Interviewer: What is the target, and where does the binder sit?

Designer: It is a putative beta-lactamase-inhibitor-like, PepSY-like domain-containing protein from Brachyspira, possibly just one domain of it. The site spans strands and nearby loops, mixing aromatic and charged side chains. All structures and binding outcomes here are computed, not measured.

Interviewer: The target's sequence is: MTNSLNLFIKITPSQLPENIRRFIASNYSKAKIVYIDKVKDQYEIKLSNGTYINFDKNGAWNYISSDDKLSENILPKTIASKIKNIMKKYNNAYVFEISKRIEFYRIRLTNSLEICIKNNGQLIIA

The starting 64-residue minibinder is: MAFESLKEYKRLLKAYHAYKRFKRKNAGKNVTIDDFLKALAEQGFSVDKEKFEEFVKKMEEEEQ

A model of the two together, with the target as the first chain:
Amino acid sequence: MTNSLNLFIKITPSQLPENIRRFIASNYSKAKIVYIDKVKDQYEIKLSNGTYINFDKNGAWNYISSDDKLSENILPKTIASKIKNIMKKYNNAYVFEISKRIEFYRIRLTNSLEICIKNNGQLIIA
Amino acid sequence: MAFESLKEYKRLLKAYHAYKRFKRKNAGKNVTIDDFLKALAEQGFSVDKEKFEEFVKKMEEEEQ
Repeated sequence: MTNSLNLFIKITPSQLPENIRRFIASNYSKAKIVYIDKVKDQYEIKLSNGTYINFDKNGAWNYISSDDKLSENILPKTIASKIKNIMKKYNNAYVFEISKRIEFYRIRLTNSLEICIKNNGQLIIA
Repeated sequence: MAFESLKEYKRLLKAYHAYKRFKRKNAGKNVTIDDFLKALAEQGFSVDKEKFEEFVKKMEEEEQ
């Protein structure tokens, strides 16, 4: 039965845009894809290692979370450098959730700290 | 306290991602968090209802 109100489509890995396939192969080569849903013009991917990623229509991720540490390499250099400096204060904490918004990144650490950083690297203090 | 809070946060986060997918699969129906939690429990996974409701509210506010 066709559901005209359903805004998502289950797709296979070969149907993913090439830049998304490359991102996963480069950063999660040991994980298997559990599912891929195309939701409107975005892609939601769950990996066997507990990583969850949403990609926008251009194949750029805008949300990622994982059971394990997220690599700094997925962040722009300016943001990654700022996070690295902040993390020097916290020996056992790591980043496990990142949301990319239009003007800033929201980054959550395992010590309950949430960091919001503008695209230019400026911290947002609430 | 941080380790127990982190374990529960991650558990709630996993449930939240499943909940979003549950709502998509049931688009056009008025499914509730109770409907989802019942379906989740049938699969052998459970979370505290009150904490999950609060988590969903917070996450939905963040996604706006």

What happens with aspartate in place of the binder's Ser5, isoleucine in place of Arg21 and leucine in place of Lys25?

Designer: Predicted binding is much weaker. Position 21, in helix 1, still rests against the target's Tyr35 but loses its salt bridge to Asp37. The binder shifts, and position 25 moves from target Phe8 to Ile9. Loop position 5 makes no lasting contact either way.

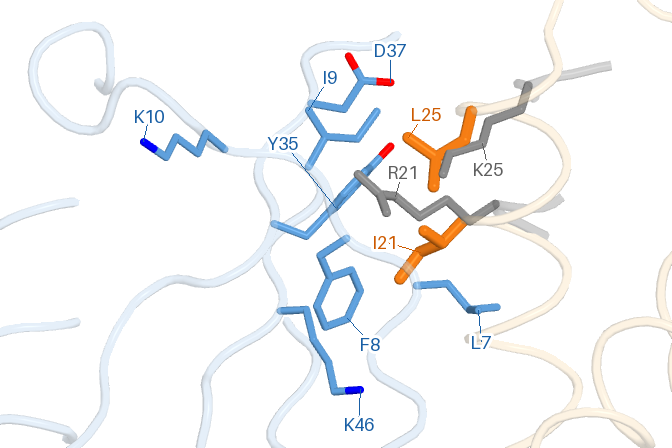
Isoleucine in place of Arg21 and leucine in place of Lys25, with old side chains gray, new ones orange and target residues, including Phe8 and Asp37, blue. Only one of the repeated predictions is pictured each time, with dashes for its possible hydrogen bonds; a bond that most other predictions lack is treated as absent in the text.

Interviewer: And asparagine in place of His17, threonine in place of Lys20 and isoleucine in place of Arg24?

Designer: They are predicted to diminish binding sharply, leaving no reliable pose. In the starting design, His17 meets the target's Tyr52, Tyr63 and Ser65, Lys20 grazes Tyr52, and Arg24 pairs with Glu44. Any of these losses could matter.

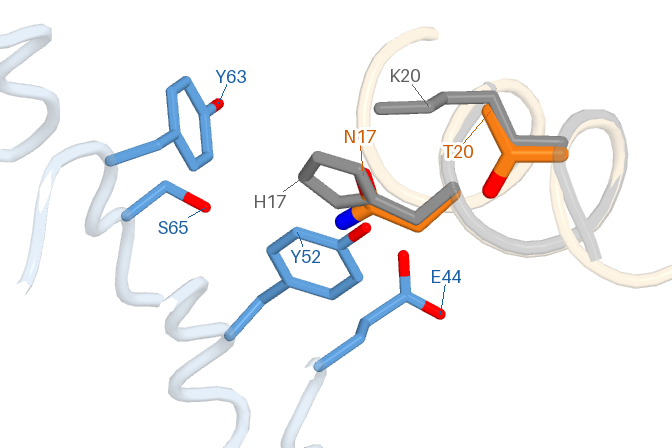
Asparagine in place of His17 and threonine in place of Lys20, overlaid near target Tyr52 and Tyr63.

Interviewer: What about valine in place of Leu6, arginine in place of Lys10 and phenylalanine in place of Lys58?

Designer: Predicted binding is stronger, making this the current lead. Arg10 keeps lysine's hydrogen bonds to target Tyr94 and the Asp67 backbone, and its broader tip also reaches the Ser66 backbone. Val6 adds target Ser112 to contacts with Phe96 and Thr110, while Phe58, in helix 3, brushes target Arg108. No single change can take the credit.

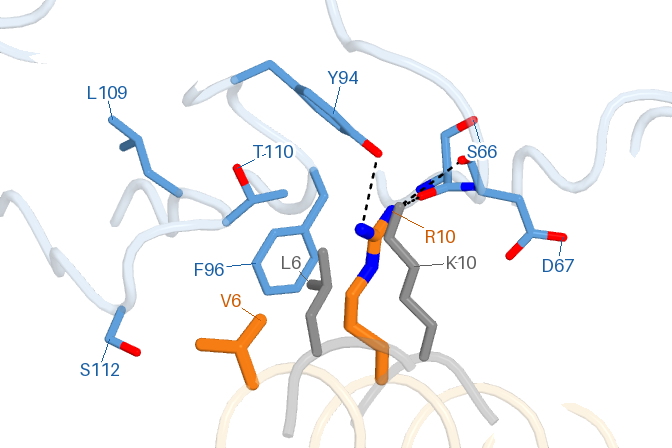
Arginine in place of Lys10 and valine in place of Leu6, with target Ser66, Asp67 and Phe96.

Interviewer: On that lead, what does leucine in place of Lys25 do alone?

Designer: It is predicted to boost binding and is carried forward. Lysine only skims the target's Phe8 in that lead, whereas leucine settles against it, plausibly a better nonpolar partner for the ring.

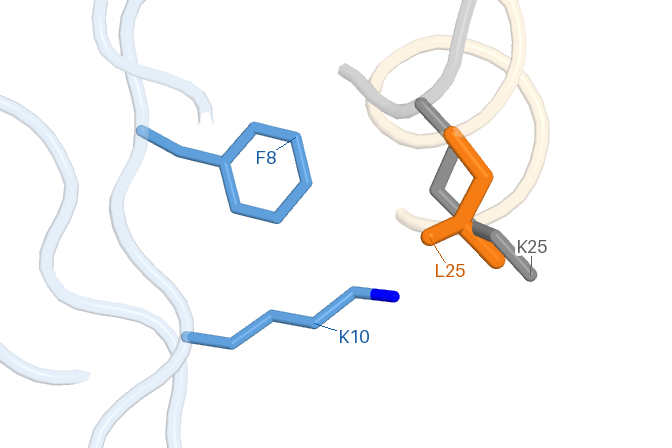
Leucine in place of Lys25, with target Phe8 and Lys10.

Interviewer: Serine in place of Arg24?

Designer: Predicted binding is far weaker. Arginine lies against the target's Phe8 and Val39 and forms salt bridges with Asp37 and Glu44. Short, neutral serine merely grazes target Lys40, with the binder in a different pose.

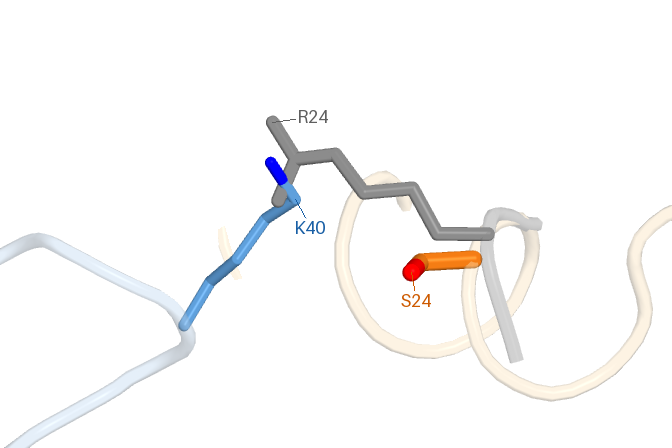
Serine in place of Arg24, with the binders superimposed near target Lys40.

Interviewer: Isoleucine in place of Arg21, by itself?

Designer: That is predicted to diminish binding greatly. Position 21 trades the target's Tyr35 and Asp37 for Val39, the binder shifts, and its His17 loses hydrogen bonds. Arginine's salt bridge may keep the helix aligned.

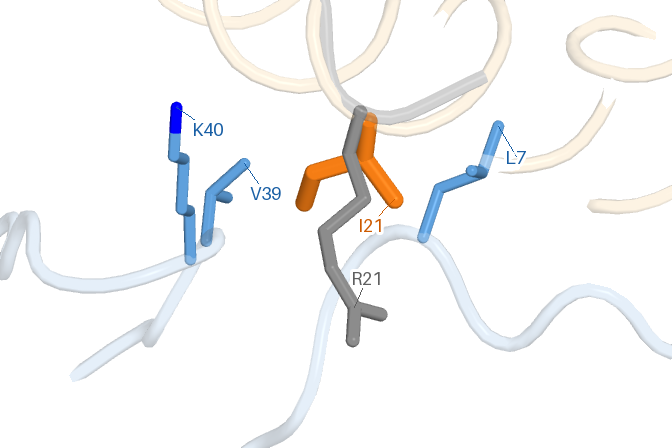
Isoleucine in place of Arg21, with the binders superimposed near target Val39.

Interviewer: Phenylalanine in place of Lys14?

Designer: Predicted binding is much weaker, with no dependable placement. This helix 1 lysine pairs with the target's loop residue Asp67, an attraction that an uncharged ring presumably cannot replace.

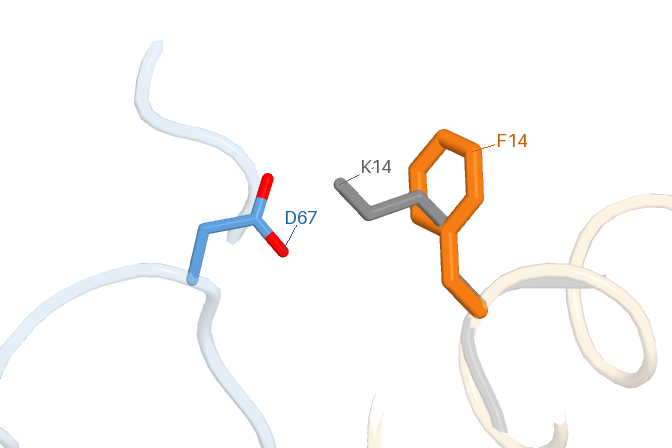
Phenylalanine in place of Lys14, overlaid near target Asp67.

Interviewer: How about aspartate in place of Ser5, isoleucine in place of Arg21 and serine in place of Arg24?

Designer: Together they are predicted to diminish binding severely, and the pose is uncertain. The arginines facing target Asp37 and Glu44 are gone, and each loss is already costly alone.

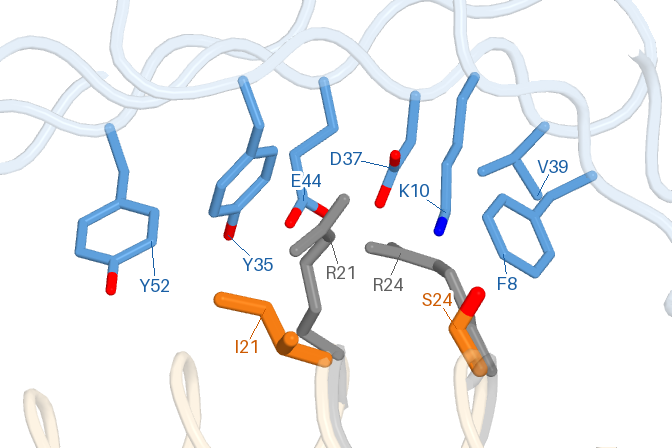
Isoleucine in place of Arg21 and serine in place of Arg24, overlaid near target Asp37 and Glu44.

Interviewer: Methionine in place of Arg21?

Designer: Predicted binding is far weaker, and no clear pose emerges. Methionine is long and flexible but offers the target's Asp37 no charge, suggesting that length is not enough.

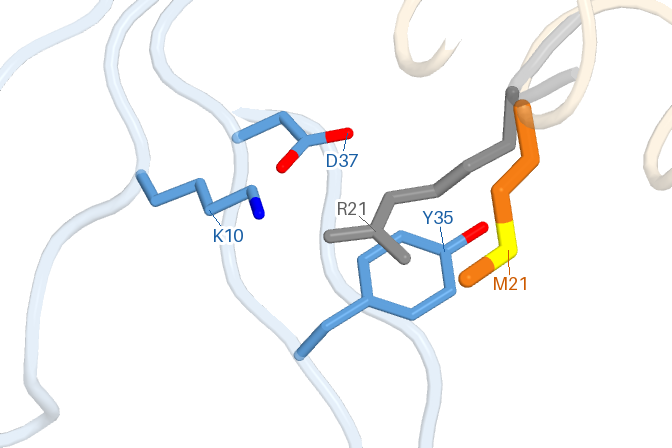
Methionine in place of Arg21, overlaid near target Tyr35 and Asp37.

Interviewer: Tyrosine in place of Arg10, lysine in place of Leu13 and leucine in place of Glu62?

Designer: This variant has much weaker predicted binding and cannot be placed reliably. It removes the arginine that bonds to the target's backbone, puts a charge near target Phe96, and gives up Glu62's salt bridge to target Arg106. Their effects cannot be separated.

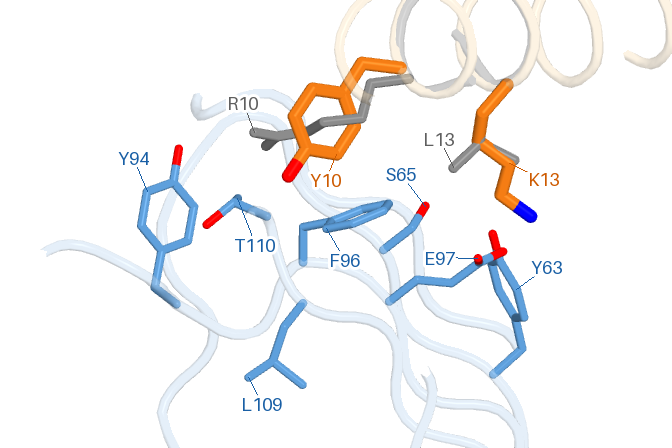
Tyrosine in place of Arg10 and lysine in place of Leu13, overlaid near target Tyr94 and Phe96.

Interviewer: What of isoleucine in place of Arg21, serine in place of Arg24 and lysine in place of Met59?

Designer: Predicted binding is again far weaker, with the pose unresolved. Losing the salt bridges to target Asp37 and Glu44 could explain that, so it says little about position 59.

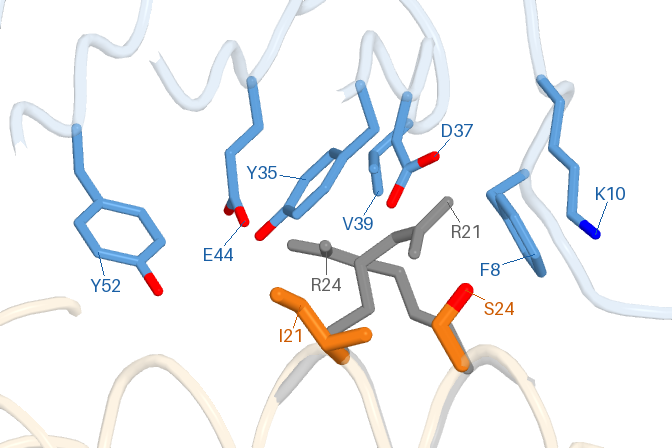
Isoleucine in place of Arg21 and serine in place of Arg24, overlaid near target Tyr35, Asp37 and Glu44.

Interviewer: Tryptophan in place of Leu25?

Designer: It is predicted to diminish binding. Tryptophan still meets the target's Phe8, but the binder's Arg21 no longer nestles against target Asp37. The larger ring may disturb the neighboring fit.

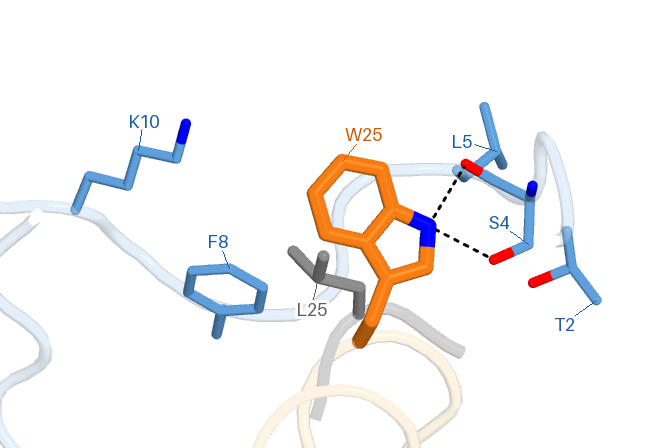
Tryptophan in place of Leu25, with target Leu5, Phe8 and Lys10.

Interviewer: Leucine in place of Arg10, valine in place of Leu25 and lysine in place of Phe58?

Designer: Predicted binding is much weaker. Leu10 still touches the target's Phe96 but loses the hydrogen bonds to Ser66, Asp67 and Tyr94. The shorter Val25 scarcely reaches target Phe8, and Lys58 has no stable partner. Polar and nonpolar losses may both contribute.

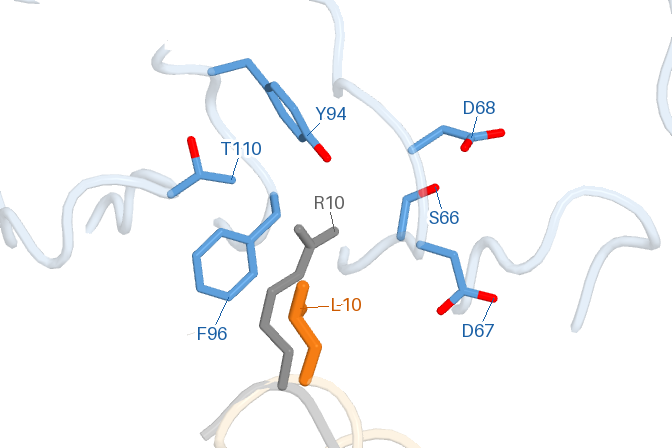
Leucine in place of Arg10, with target Ser66, Asp67, Tyr94 and Phe96.

Interviewer: Alanine in place of Arg24?

Designer: The change is predicted to diminish binding greatly. Alanine keeps none of arginine's contacts, and the binder sits differently. As with serine, the missing reach and charge are the likely cause.

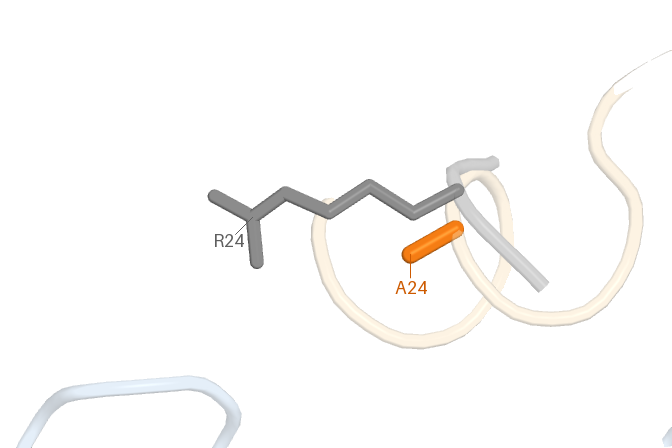
Alanine in place of Arg24, with the binders superimposed and no target residue drawn.

Interviewer: Phenylalanine in place of Arg21?

Designer: Predicted binding is far weaker. The binder adopts another pose, with the ring against the target's Leu7 and Lys40 instead of Tyr35 and Asp37. Aromatic bulk seems no substitute for charge.

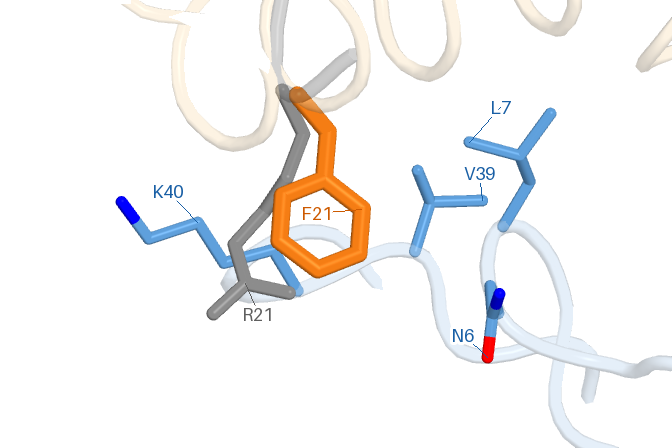
Phenylalanine in place of Arg21, with the binders superimposed near target Leu7 and Lys40.

Interviewer: And lysine in place of Met59 on its own?

Designer: It is predicted to boost binding and joins the current lead. Methionine, in helix 3, hardly reaches the target's Glu97, whereas lysine forms a salt bridge with it, apparently outweighing repulsion from nearby target Arg108. The binder's Glu62 also gains packing against target Arg106, and its Gln64 a backbone hydrogen bond to target Arg101.

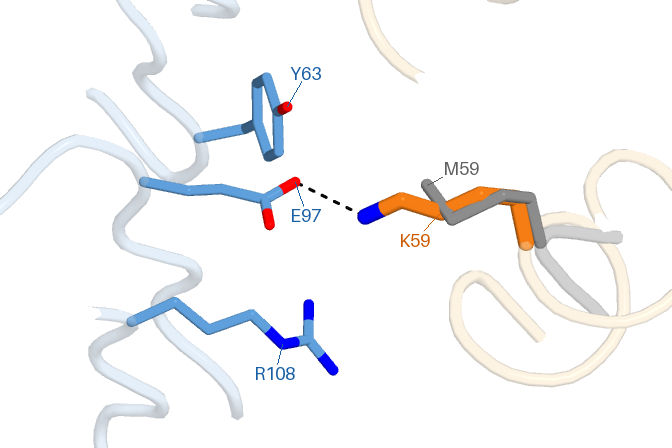
Lysine in place of Met59, with target Tyr63, Glu97 and Arg108.

Interviewer: Asparagine in place of Ser46?

Designer: Predicted binding is essentially unchanged, so the current lead keeps serine. Neither residue makes lasting contact with the target from this loop.

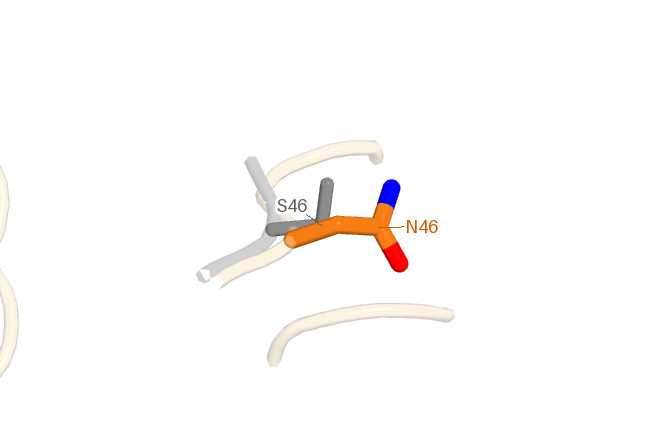
Asparagine in place of Ser46, with no target residue close enough to draw.

Interviewer: Tyrosine in place of both Leu13 and Arg21, with tryptophan in place of Lys59?

Designer: Predicted binding is much weaker, without a trustworthy pose. Large aromatics replace a leucine resting on the target's Glu97 and the charged partners of its Asp37 and Glu97. Lost charge, crowding or both may be responsible.

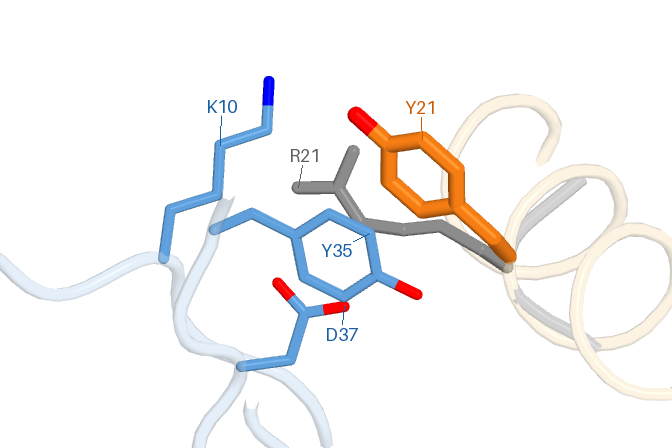
Tyrosine in place of Arg21, overlaid near target Tyr35 and Asp37.

Interviewer: Tyrosine in place of His17?

Designer: That is predicted to diminish binding. Tyrosine preserves the contacts with the target's Tyr52 and Tyr63 but loses the hydrogen bond to Ser65. Histidine's compact ring probably positions its polar atoms better.

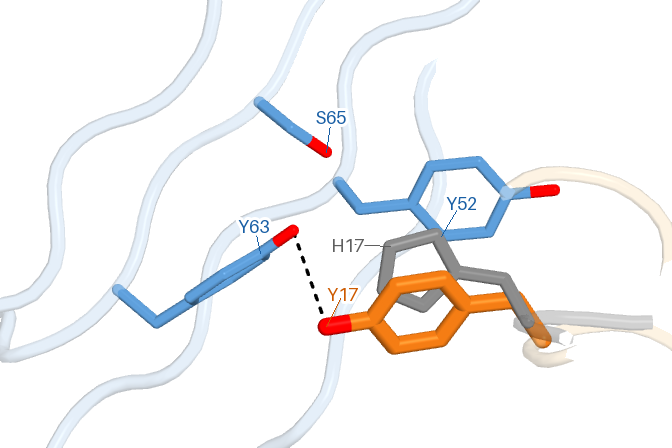
Tyrosine in place of His17, with target Tyr52, Tyr63 and Ser65.

Interviewer: Which design comes out best overall?

Designer: The one carrying Val6, Arg10, Leu25, Phe58 and Lys59. Its predicted binding is far stronger than the starting design's, and its interface is modeled with confidence.

Its sequence is: MAFESVKEYRRLLKAYHAYKRFKRLNAGKNVTIDDFLKALAEQGFSVDKEKFEEFVKFKEEEEQ

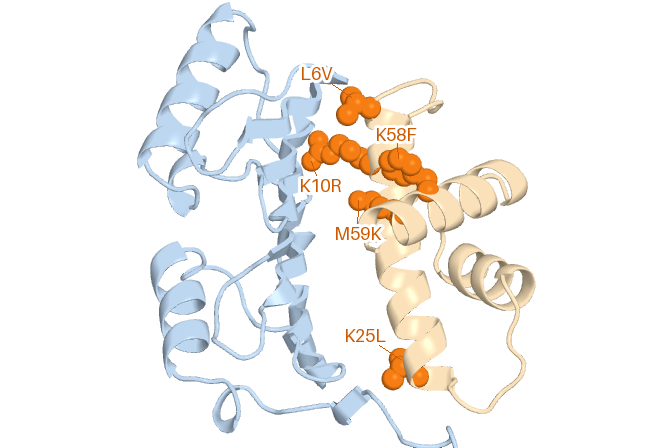
The final complex, with the target pale blue, the binder pale orange and side chains that differ from the start as orange spheres.

Interviewer: So what does this target want from a binder?

Designer: The predictions favor a helix with positive side chains facing the target's acids: Lys14 toward Asp67, Arg21 toward Asp37, and Arg24 toward Asp37 and Glu44. Along that helix, compact, polar His17 suits the target's Tyr63 and Ser65, and medium-sized, nonpolar Leu25 suits its Phe8. The binder's Val6, Tyr9 and Arg10 cover target Phe96, with Arg10 also donating hydrogen bonds, though none of these is changed alone. From helix 3, Lys59 supplies a charge for target Glu97.

The predictions disfavor neutral replacements at binder positions 14, 21 and 24, where every one tried displaces the binder or leaves its pose uncertain. They also argue against larger rings at 17 and 25. Nonpolar packing appears to help where it costs no salt bridge.